# Interface edits in a minibinder for a PadR-type regulator

The binder covers a surface of helices and adjoining loops on a Transcription regulator PadR N-terminal domain-containing protein from Bacillota. This surface comprises an aromatic and aliphatic patch, a glycine-rich stretch leading into a helix, and a basic loop.

Target sequence: MRDNTKSGALTEVTFYILLSLYTPRHGYAVMQFIEDKTKGQLLLGAGTLYGALTSLEKKGWITPYGDLEKRKKEYCITPQGKEIAEKELARLHELVNIADTIIGGAYE

Starting minibinder, 81 residues: EPVEDGFMAELTDKNGETLYAAIKLVKTGSILNVRIDIGYEGADKNDVVVSLDATLTVEESPEVTEADKDKAAELAQKAVQ

Structure prediction before any mutation:
């Protein structure tokens, strides 16, 4: 058996973090981006964010970017991270298509 | 006129355990409003363990300075000691 868990579903938090880092941002700005885009429905704590950023950097999906000033460490998504995000988007499209067929179908 | 900034900090509690803070700063003249949310590493259980708001009087400037951020970080560290 081959473990391809990297091709499994991303958590909602992970996906939003990857999306936020298509533009270089420091960790606090990632929190603000997610709060804004979810209209306050998803509020990350500092510990959750630190853990996620550390994990994504270790996986090579994001990387430190720009100046390494004390309180301004920014991250940016890598080409590998973009591939992961694109696969997740494709997975979500397939899921939505299935749900549309079962729940109510297209309104057209 | 208010100037906003924010940063994240690594903290150590009284037992030597690592905690992480998200610190929001809003500066208006010599008034620095600070919001601090603190939690353990990881996404598993609790996102925020301690949350606090503070108002500090600081040296007036057009920006949030490193000195302002140092004061806010001291508050965060003190909160977990």
């Amino acid at each position: 058996m081959r473990d391809n868990t990297k091709s499994g579903a991303l958590t909602e938090v992970t996906f939003y973090i990857l999306l936020s880092l298509y533009t270089p941002r420091h960790g606090y700005a990632v929190m603000q981006f997610i709060e804004d885009k979810t209209k306050g429905q998803l509020l990350l704590g500092a510990g959750t964010l630190y853990g996620a950023l550390t994990s994504l950097e270790k996986k090579g999906w994001i990387t430190p970017y720009g100046d390494l000033e004390k309180r301004k460490k920014e991250y940016c998504i890598t080409p590998q991270g973009k591939e992961i995000a694109e696969k997740e988007l494709a997975r979500l499209h397939e899921l939505v298509n299935i749900a549309d067929t079962i729940i109510g179908g297209a309104y057209e | 006129e208010p100037v906003e900034d924010g940063f994240m900090a690594e903290l150590t509690d009284k037992n030597g355990e690592t905690l992480y803070a998200a610190i929001k700063l809003v500066k208006t003249g010599s008034i620095l409003n600070v919001r601090i949310d603190i939690g353990y590493e990881g996404a598993d259980k609790n996102d925020v363990v301690v949350s606090l708001d503070a108002t500090l009087t600081v040296e007036e400037s057009p920006e949030v300075t490193e000195a302002d951020k140092d004061k806010a970080a001291e508050l965060a560290q003190k909160a977990v000691q």

All structures and binding effects described here are computed and await experimental testing. Each design makes one edit to the template, meaning the best binder so far, and an edit is carried forward only where stated.

## Strands and loop facing the glycine-rich stretch

Predicted engagement of the target wanes with Glu10Leu. Binder Glu10, on the first strand, only grazes target Tyr50, yet the leucine variant cannot be placed reliably on the target. So marginal a contact does not explain the loss.

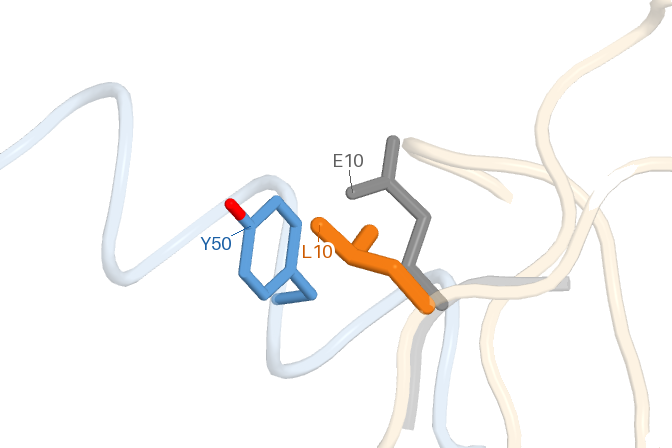
Glu10Leu beside target Tyr50, with the old side chain gray, the new one orange and target residues blue. Dashes in these pictures mark polar contacts in a single prediction; the description keeps to bonds found in a majority of the models.

Compared with the template, Gly39Gln produces tighter predicted binding and is carried forward. The third-strand glycine has no stable contact, whereas glutamine rests against target Gly45 and hydrogen-bonds to the backbone of target Ala46 and Gly47. These small residues probably leave their main chain accessible to an amide. The gain comes despite lost contacts between binder Ala22 and target Met31, and between binder Gly42 and target Thr48.

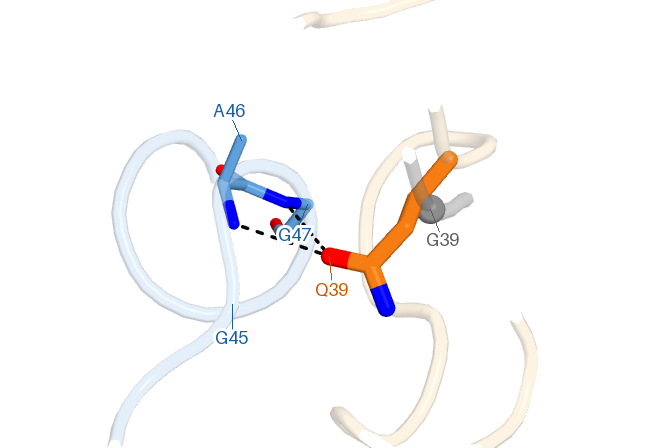
Gly39Gln with target Gly45, Ala46 and Gly47.

Grafting Tyr20Thr onto the template greatly loosens its modelled grip. The second-strand tyrosine lies against target Ala46 and Tyr50, and with threonine no dependable binding arrangement emerges. The short, branched side chain probably cannot cover the same surface.

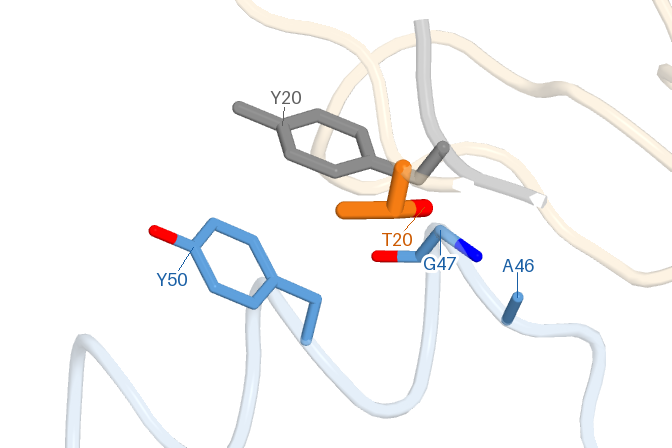
Tyr20Thr with target Ala46, Gly47 and Tyr50.

Lys45Tyr seems to help predicted binding and joins the template. In this binder loop, lysine meets only target Leu43, while tyrosine also covers target Leu44, plausibly because a broad ring suits the paired leucines. Elsewhere, binder Asp70 gains a salt bridge to target Lys70.

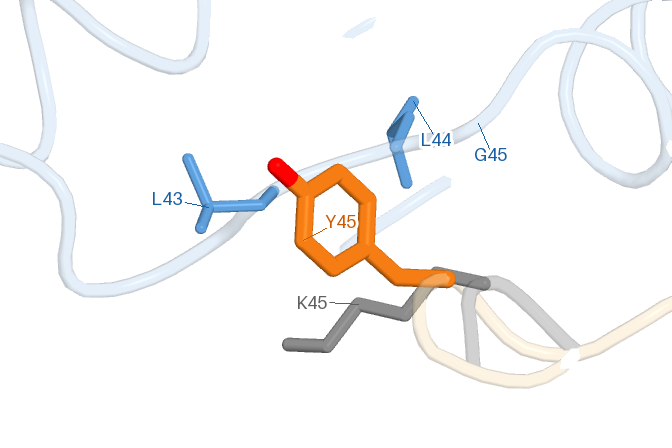
Lys45Tyr with target Leu43, Leu44 and Gly45.

Computed engagement falls sharply with Tyr45Gln. The loop residue leaves the two target leucines for packing and a backbone hydrogen bond at target Thr48. Binder Met8 gains contact with target Ala46, while binder Glu41 loses target Gly51. The new contacts apparently cannot replace hydrophobic cover of the leucines.

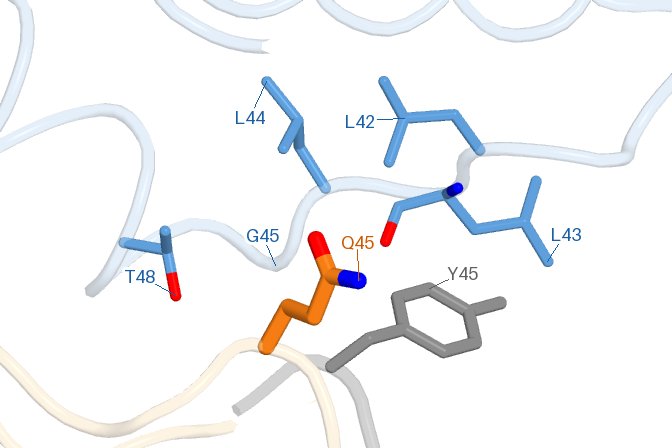
Tyr45Gln with target Leu43, Leu44 and Thr48.

## Interface margins and the basic loop

Relative to the template, Lys24Tyr gives much looser predicted binding. The second-strand lysine only brushes target Tyr28, and the tyrosine variant has no reliable placement. The original contact offers little explanation for so large an effect.

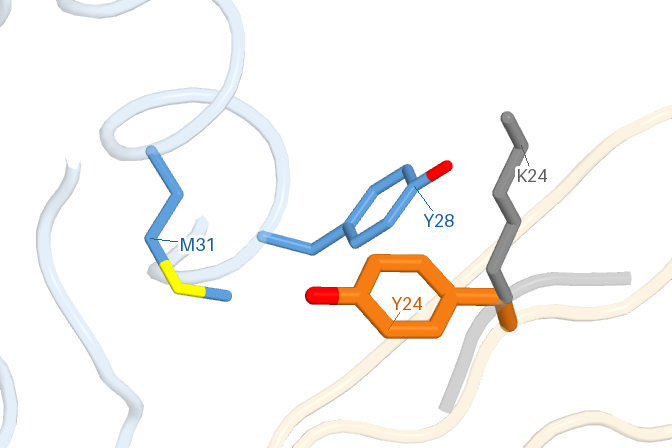
Lys24Tyr with target Tyr28 and Met31.

Introducing Asp44Ala leaves the modelled grip about the same, and the template is retained. Either loop residue merely skims target Thr48, suggesting that the carboxylate adds little. Contacts from binder Met8 to target Tyr50 and binder Glu41 to target Gly51 lapse without evident cost.

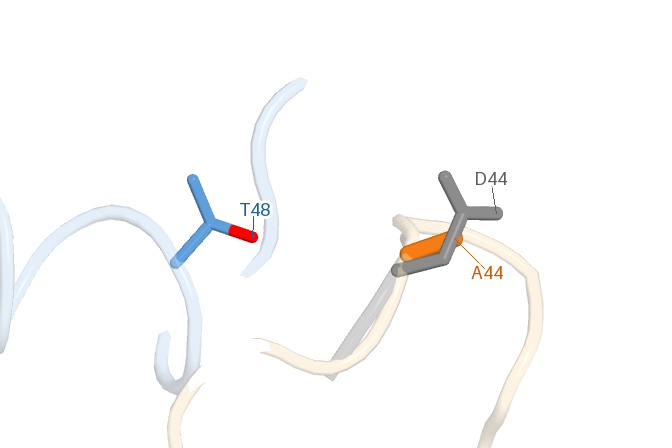
Asp44Ala with target Thr48.

Glu66Tyr appears to hurt predicted binding. Glutamate on the binder helix forms a salt bridge with target Arg71, whereas tyrosine scarcely reaches target Lys70. Losing the charge pair may account for this, even though binder Lys69 no longer sits near the like-charged target Lys72.

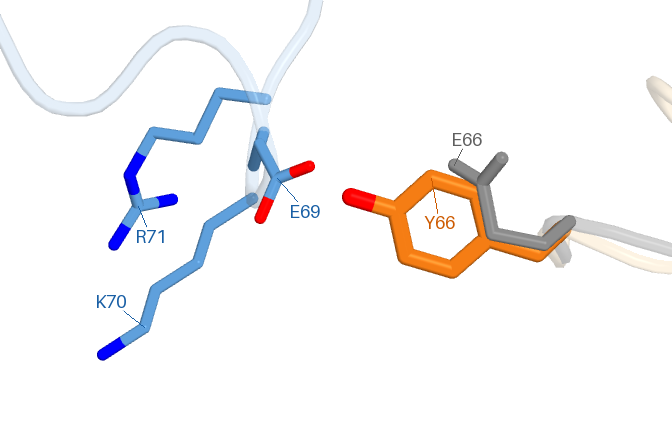
Glu66Tyr with target Glu69, Lys70 and Arg71.

Engagement by the Asp70Glu variant is predicted to weaken. Aspartate on the binder helix pairs with both target Lys70 and Arg71, while glutamate keeps only the latter, and binder Glu66 loses its bridge to that arginine. Since charge is conserved, the extra methylene probably disturbs the geometry of this network.

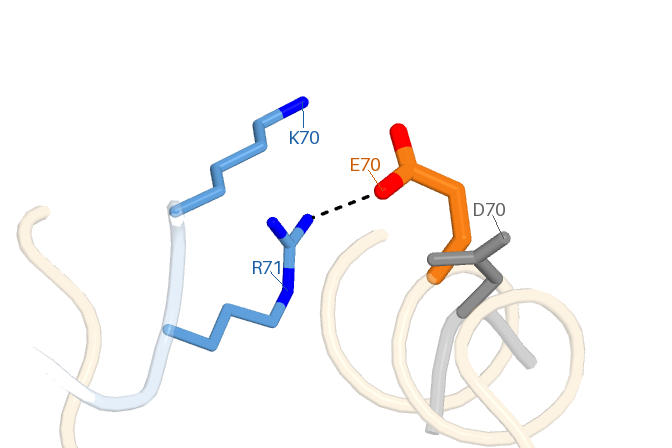
Asp70Glu with target Lys70 and Arg71.

## Backbone contacts and the binder helix

Against the template, Gln39Ala produces far looser computed binding. The third-strand glutamine hydrogen-bonds to the backbone of target Ala46 and Gly47, but alanine only grazes the latter. Loss of the amide is the likely cause, and a contact gained between binder Met8 and target Ala46 does not compensate.

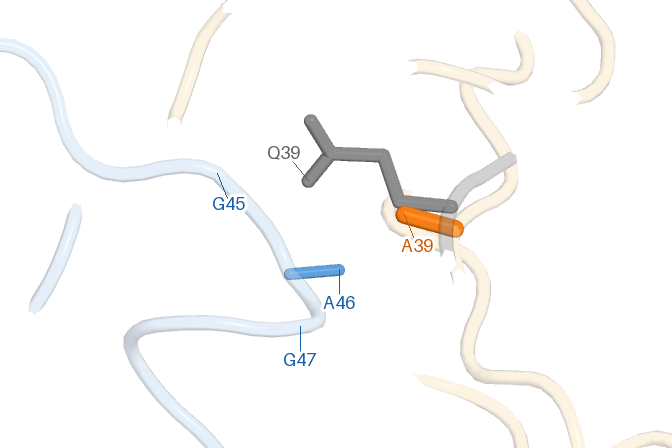
Gln39Ala with target Gly45, Ala46 and Gly47.

Grafting Lys69Met onto the template greatly improves its predicted grip, and the edit is kept. Both residues pack from the binder helix against target Arg71, but lysine also brings a positive charge near target Lys72. Methionine plausibly preserves the packing while removing repulsion. Binder Met8 gains target Ala46, although binder Glu41 loses target Gly51 and binder Glu66 loses its salt bridge, which thus appears dispensable in this setting.

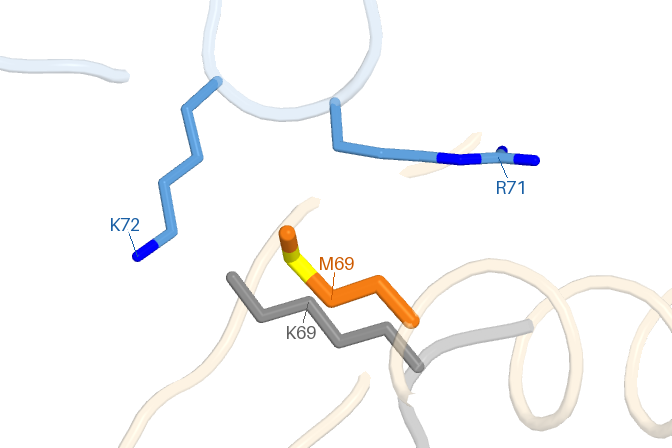
Lys69Met with target Arg71 and Lys72.

Ala21Gly seems not to matter for predicted binding and is not adopted. Both second-strand residues make only glancing contact with target Ala46, so the methyl group probably contributes little there. Binder Met8 loses its packing against target Tyr28 with no clear penalty.

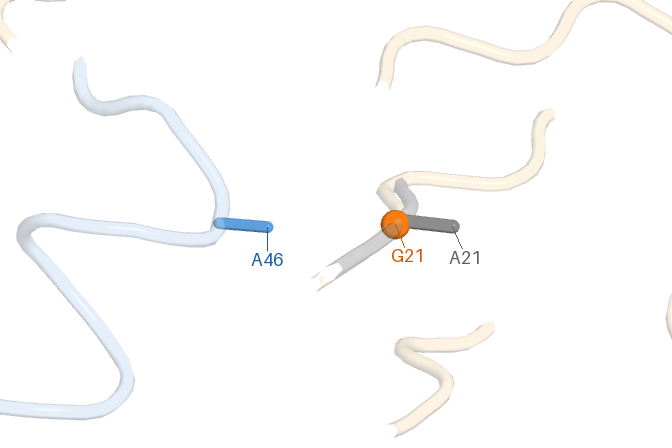
Ala21Gly with target Ala46.

Modelled engagement drops steeply with Gly42Ala. The loop glycine shares a main-chain hydrogen bond with target Gly47, whereas alanine only brushes target Gly47 and Thr48. Although binder Gln39 gains packing against target Gly45, the added methyl may prevent the close approach or backbone conformation that the bond requires.

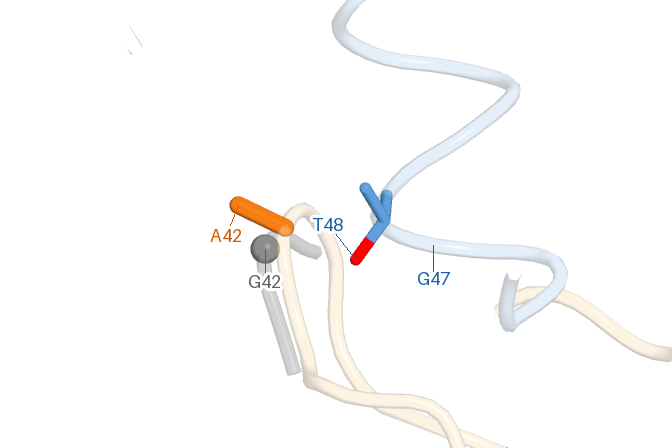
Gly42Ala with target Gly47 and Thr48.

## The binder sheet across the aromatic patch and its neighbours

Compared with the template, Phe7Thr gives looser predicted binding. The first-strand phenylalanine lies against target Arg71, while threonine has only faint contact with target Tyr28, Arg71 and Lys72. A flat ring probably supports the arginine better. New packing of binder Gln39 on target Gly45 and binder Met69 on target Lys72 does not offset the loss.

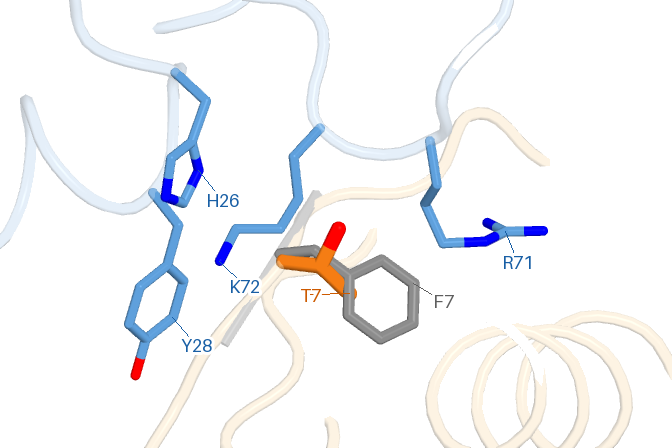
Phe7Thr with target His26, Tyr28, Arg71 and Lys72.

Placing Met8Lys in the template severely loosens its computed grip. From the first strand, methionine nestles among target Gly27, Tyr28, Met31, Ala46, Leu49 and Tyr50. With lysine the binder sits differently, and the new residue touches target Tyr50 and hydrogen-bonds to target Thr54. The largely nonpolar pocket presumably disfavors a buried charge.

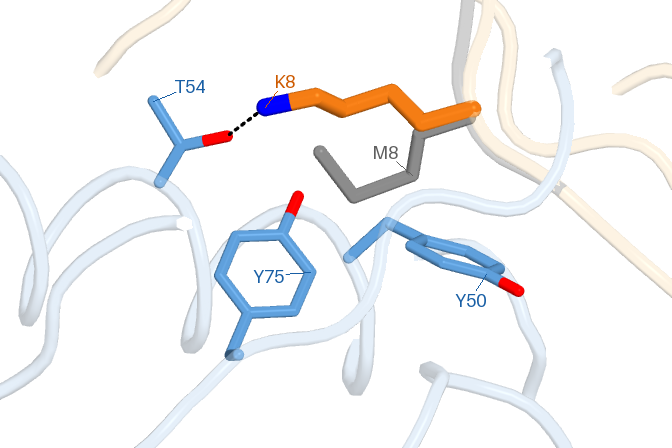
Met8Lys, with the old binder laid onto the new pose, beside target Tyr50, Thr54 and Tyr75.

Gly6Ala seems to impair predicted binding. The first-strand glycine lightly contacts target His26, Tyr28 and Lys72, and alanine packs against that tyrosine, as binder Lys24 now does. Binder Asp5 also meets target Lys72, and binder Glu66 hydrogen-bonds to the backbone of target Arg71. These added contacts leave the decline unexplained.

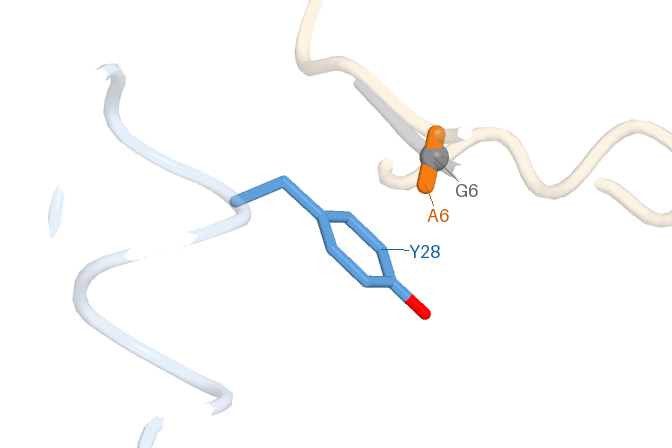
Gly6Ala with target Tyr28.

Predicted engagement wanes sharply with Gly6Tyr. In place of glycine's light contacts, the ring packs against target Tyr28 and Gln32, while binder Asp5 and Glu66 again gain contacts with the basic loop. The penalty grows from alanine to tyrosine, suggesting that bulk here disturbs how the strand sits.

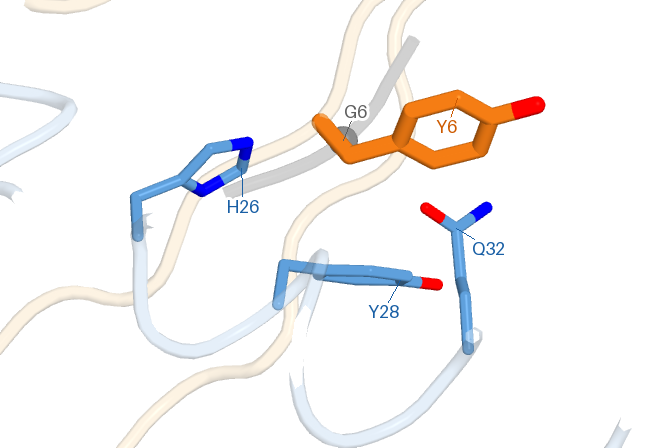
Gly6Tyr with target His26, Tyr28 and Gln32.

Ile23Val produces computed binding roughly equivalent to that of the template, which stays in place. Both second-strand residues hardly touch target Tyr28, consistent with a conservative change at a position with little interface role.

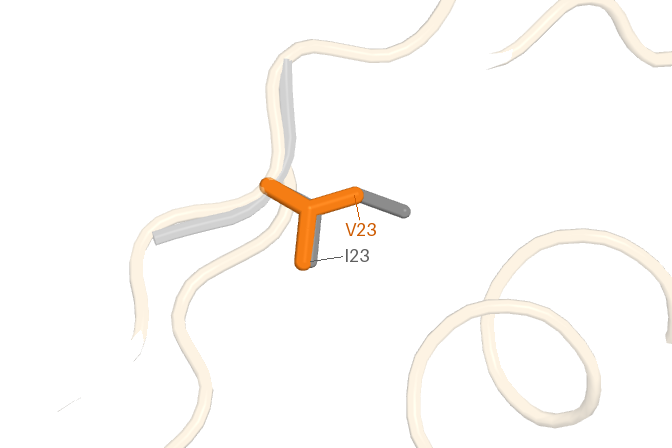
Ile23Val, with no target residue close enough to be drawn.

Grafting Gln39Gly onto the template loosens its predicted grip. Restoring the starting glycine removes the hydrogen bonds to target Ala46 and Gly47 and leaves no persistent contact at this strand position. Binder Ala43 gains a main-chain hydrogen bond with target Thr48, which may soften the loss. Both this design and the alanine variant point to the value of the amide.

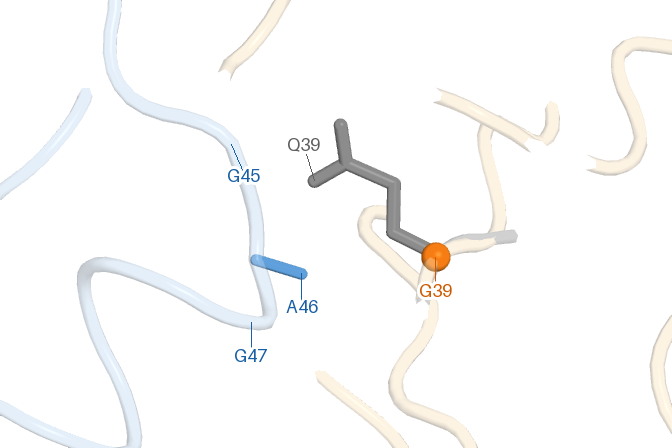
Gln39Gly with target Gly45, Ala46 and Gly47.

## The complete interface

The best design is Gly39Gln/Lys45Tyr/Lys69Met. It is predicted to bind far better than the starting binder, and its interface is modelled with confidence.

Its sequence: EPVEDGFMAELTDKNGETLYAAIKLVKTGSILNVRIDIQYEGADYNDVVVSLDATLTVEESPEVTEADMDKAAELAQKAVQ

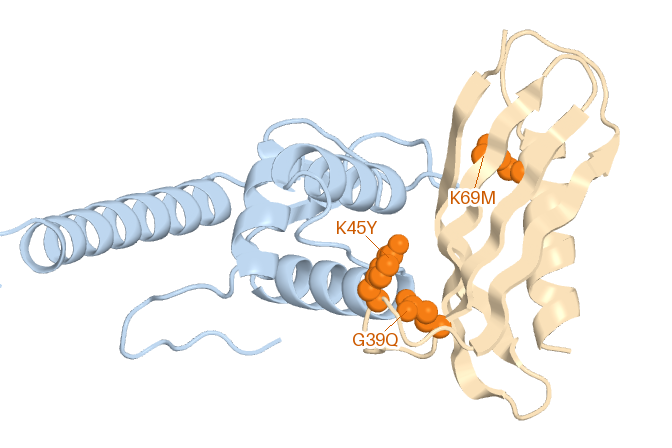
The final complex, with the target pale blue, the binder pale orange and side chains that differ from the start as orange spheres.

The predictions favor a binder that covers the target's nonpolar surfaces with substantial side chains: methionine at binder position 8 in the pocket around target Tyr28, Met31 and Tyr50, tyrosine at 20 over target Ala46 and Tyr50, and tyrosine at 45 across target Leu43 and Leu44. For the backbone around target Gly47, they favor hydrogen bonds from a glutamine at binder position 39 and a glycine at 42. Around target Arg71, the preferred binder residues are an aromatic at 7, an uncharged methionine at 69 and a short acidic side chain at 70.

The predictions disfavor positive charge at binder positions 8 and 69, enlargement of the glycines at 6 and 42, and smaller polar replacements for the rings at 7, 20 and 45. They also argue against leucine at binder position 10 and tyrosine at 24 or 66, while the modest truncations tried at 21, 23 and 44 make little difference.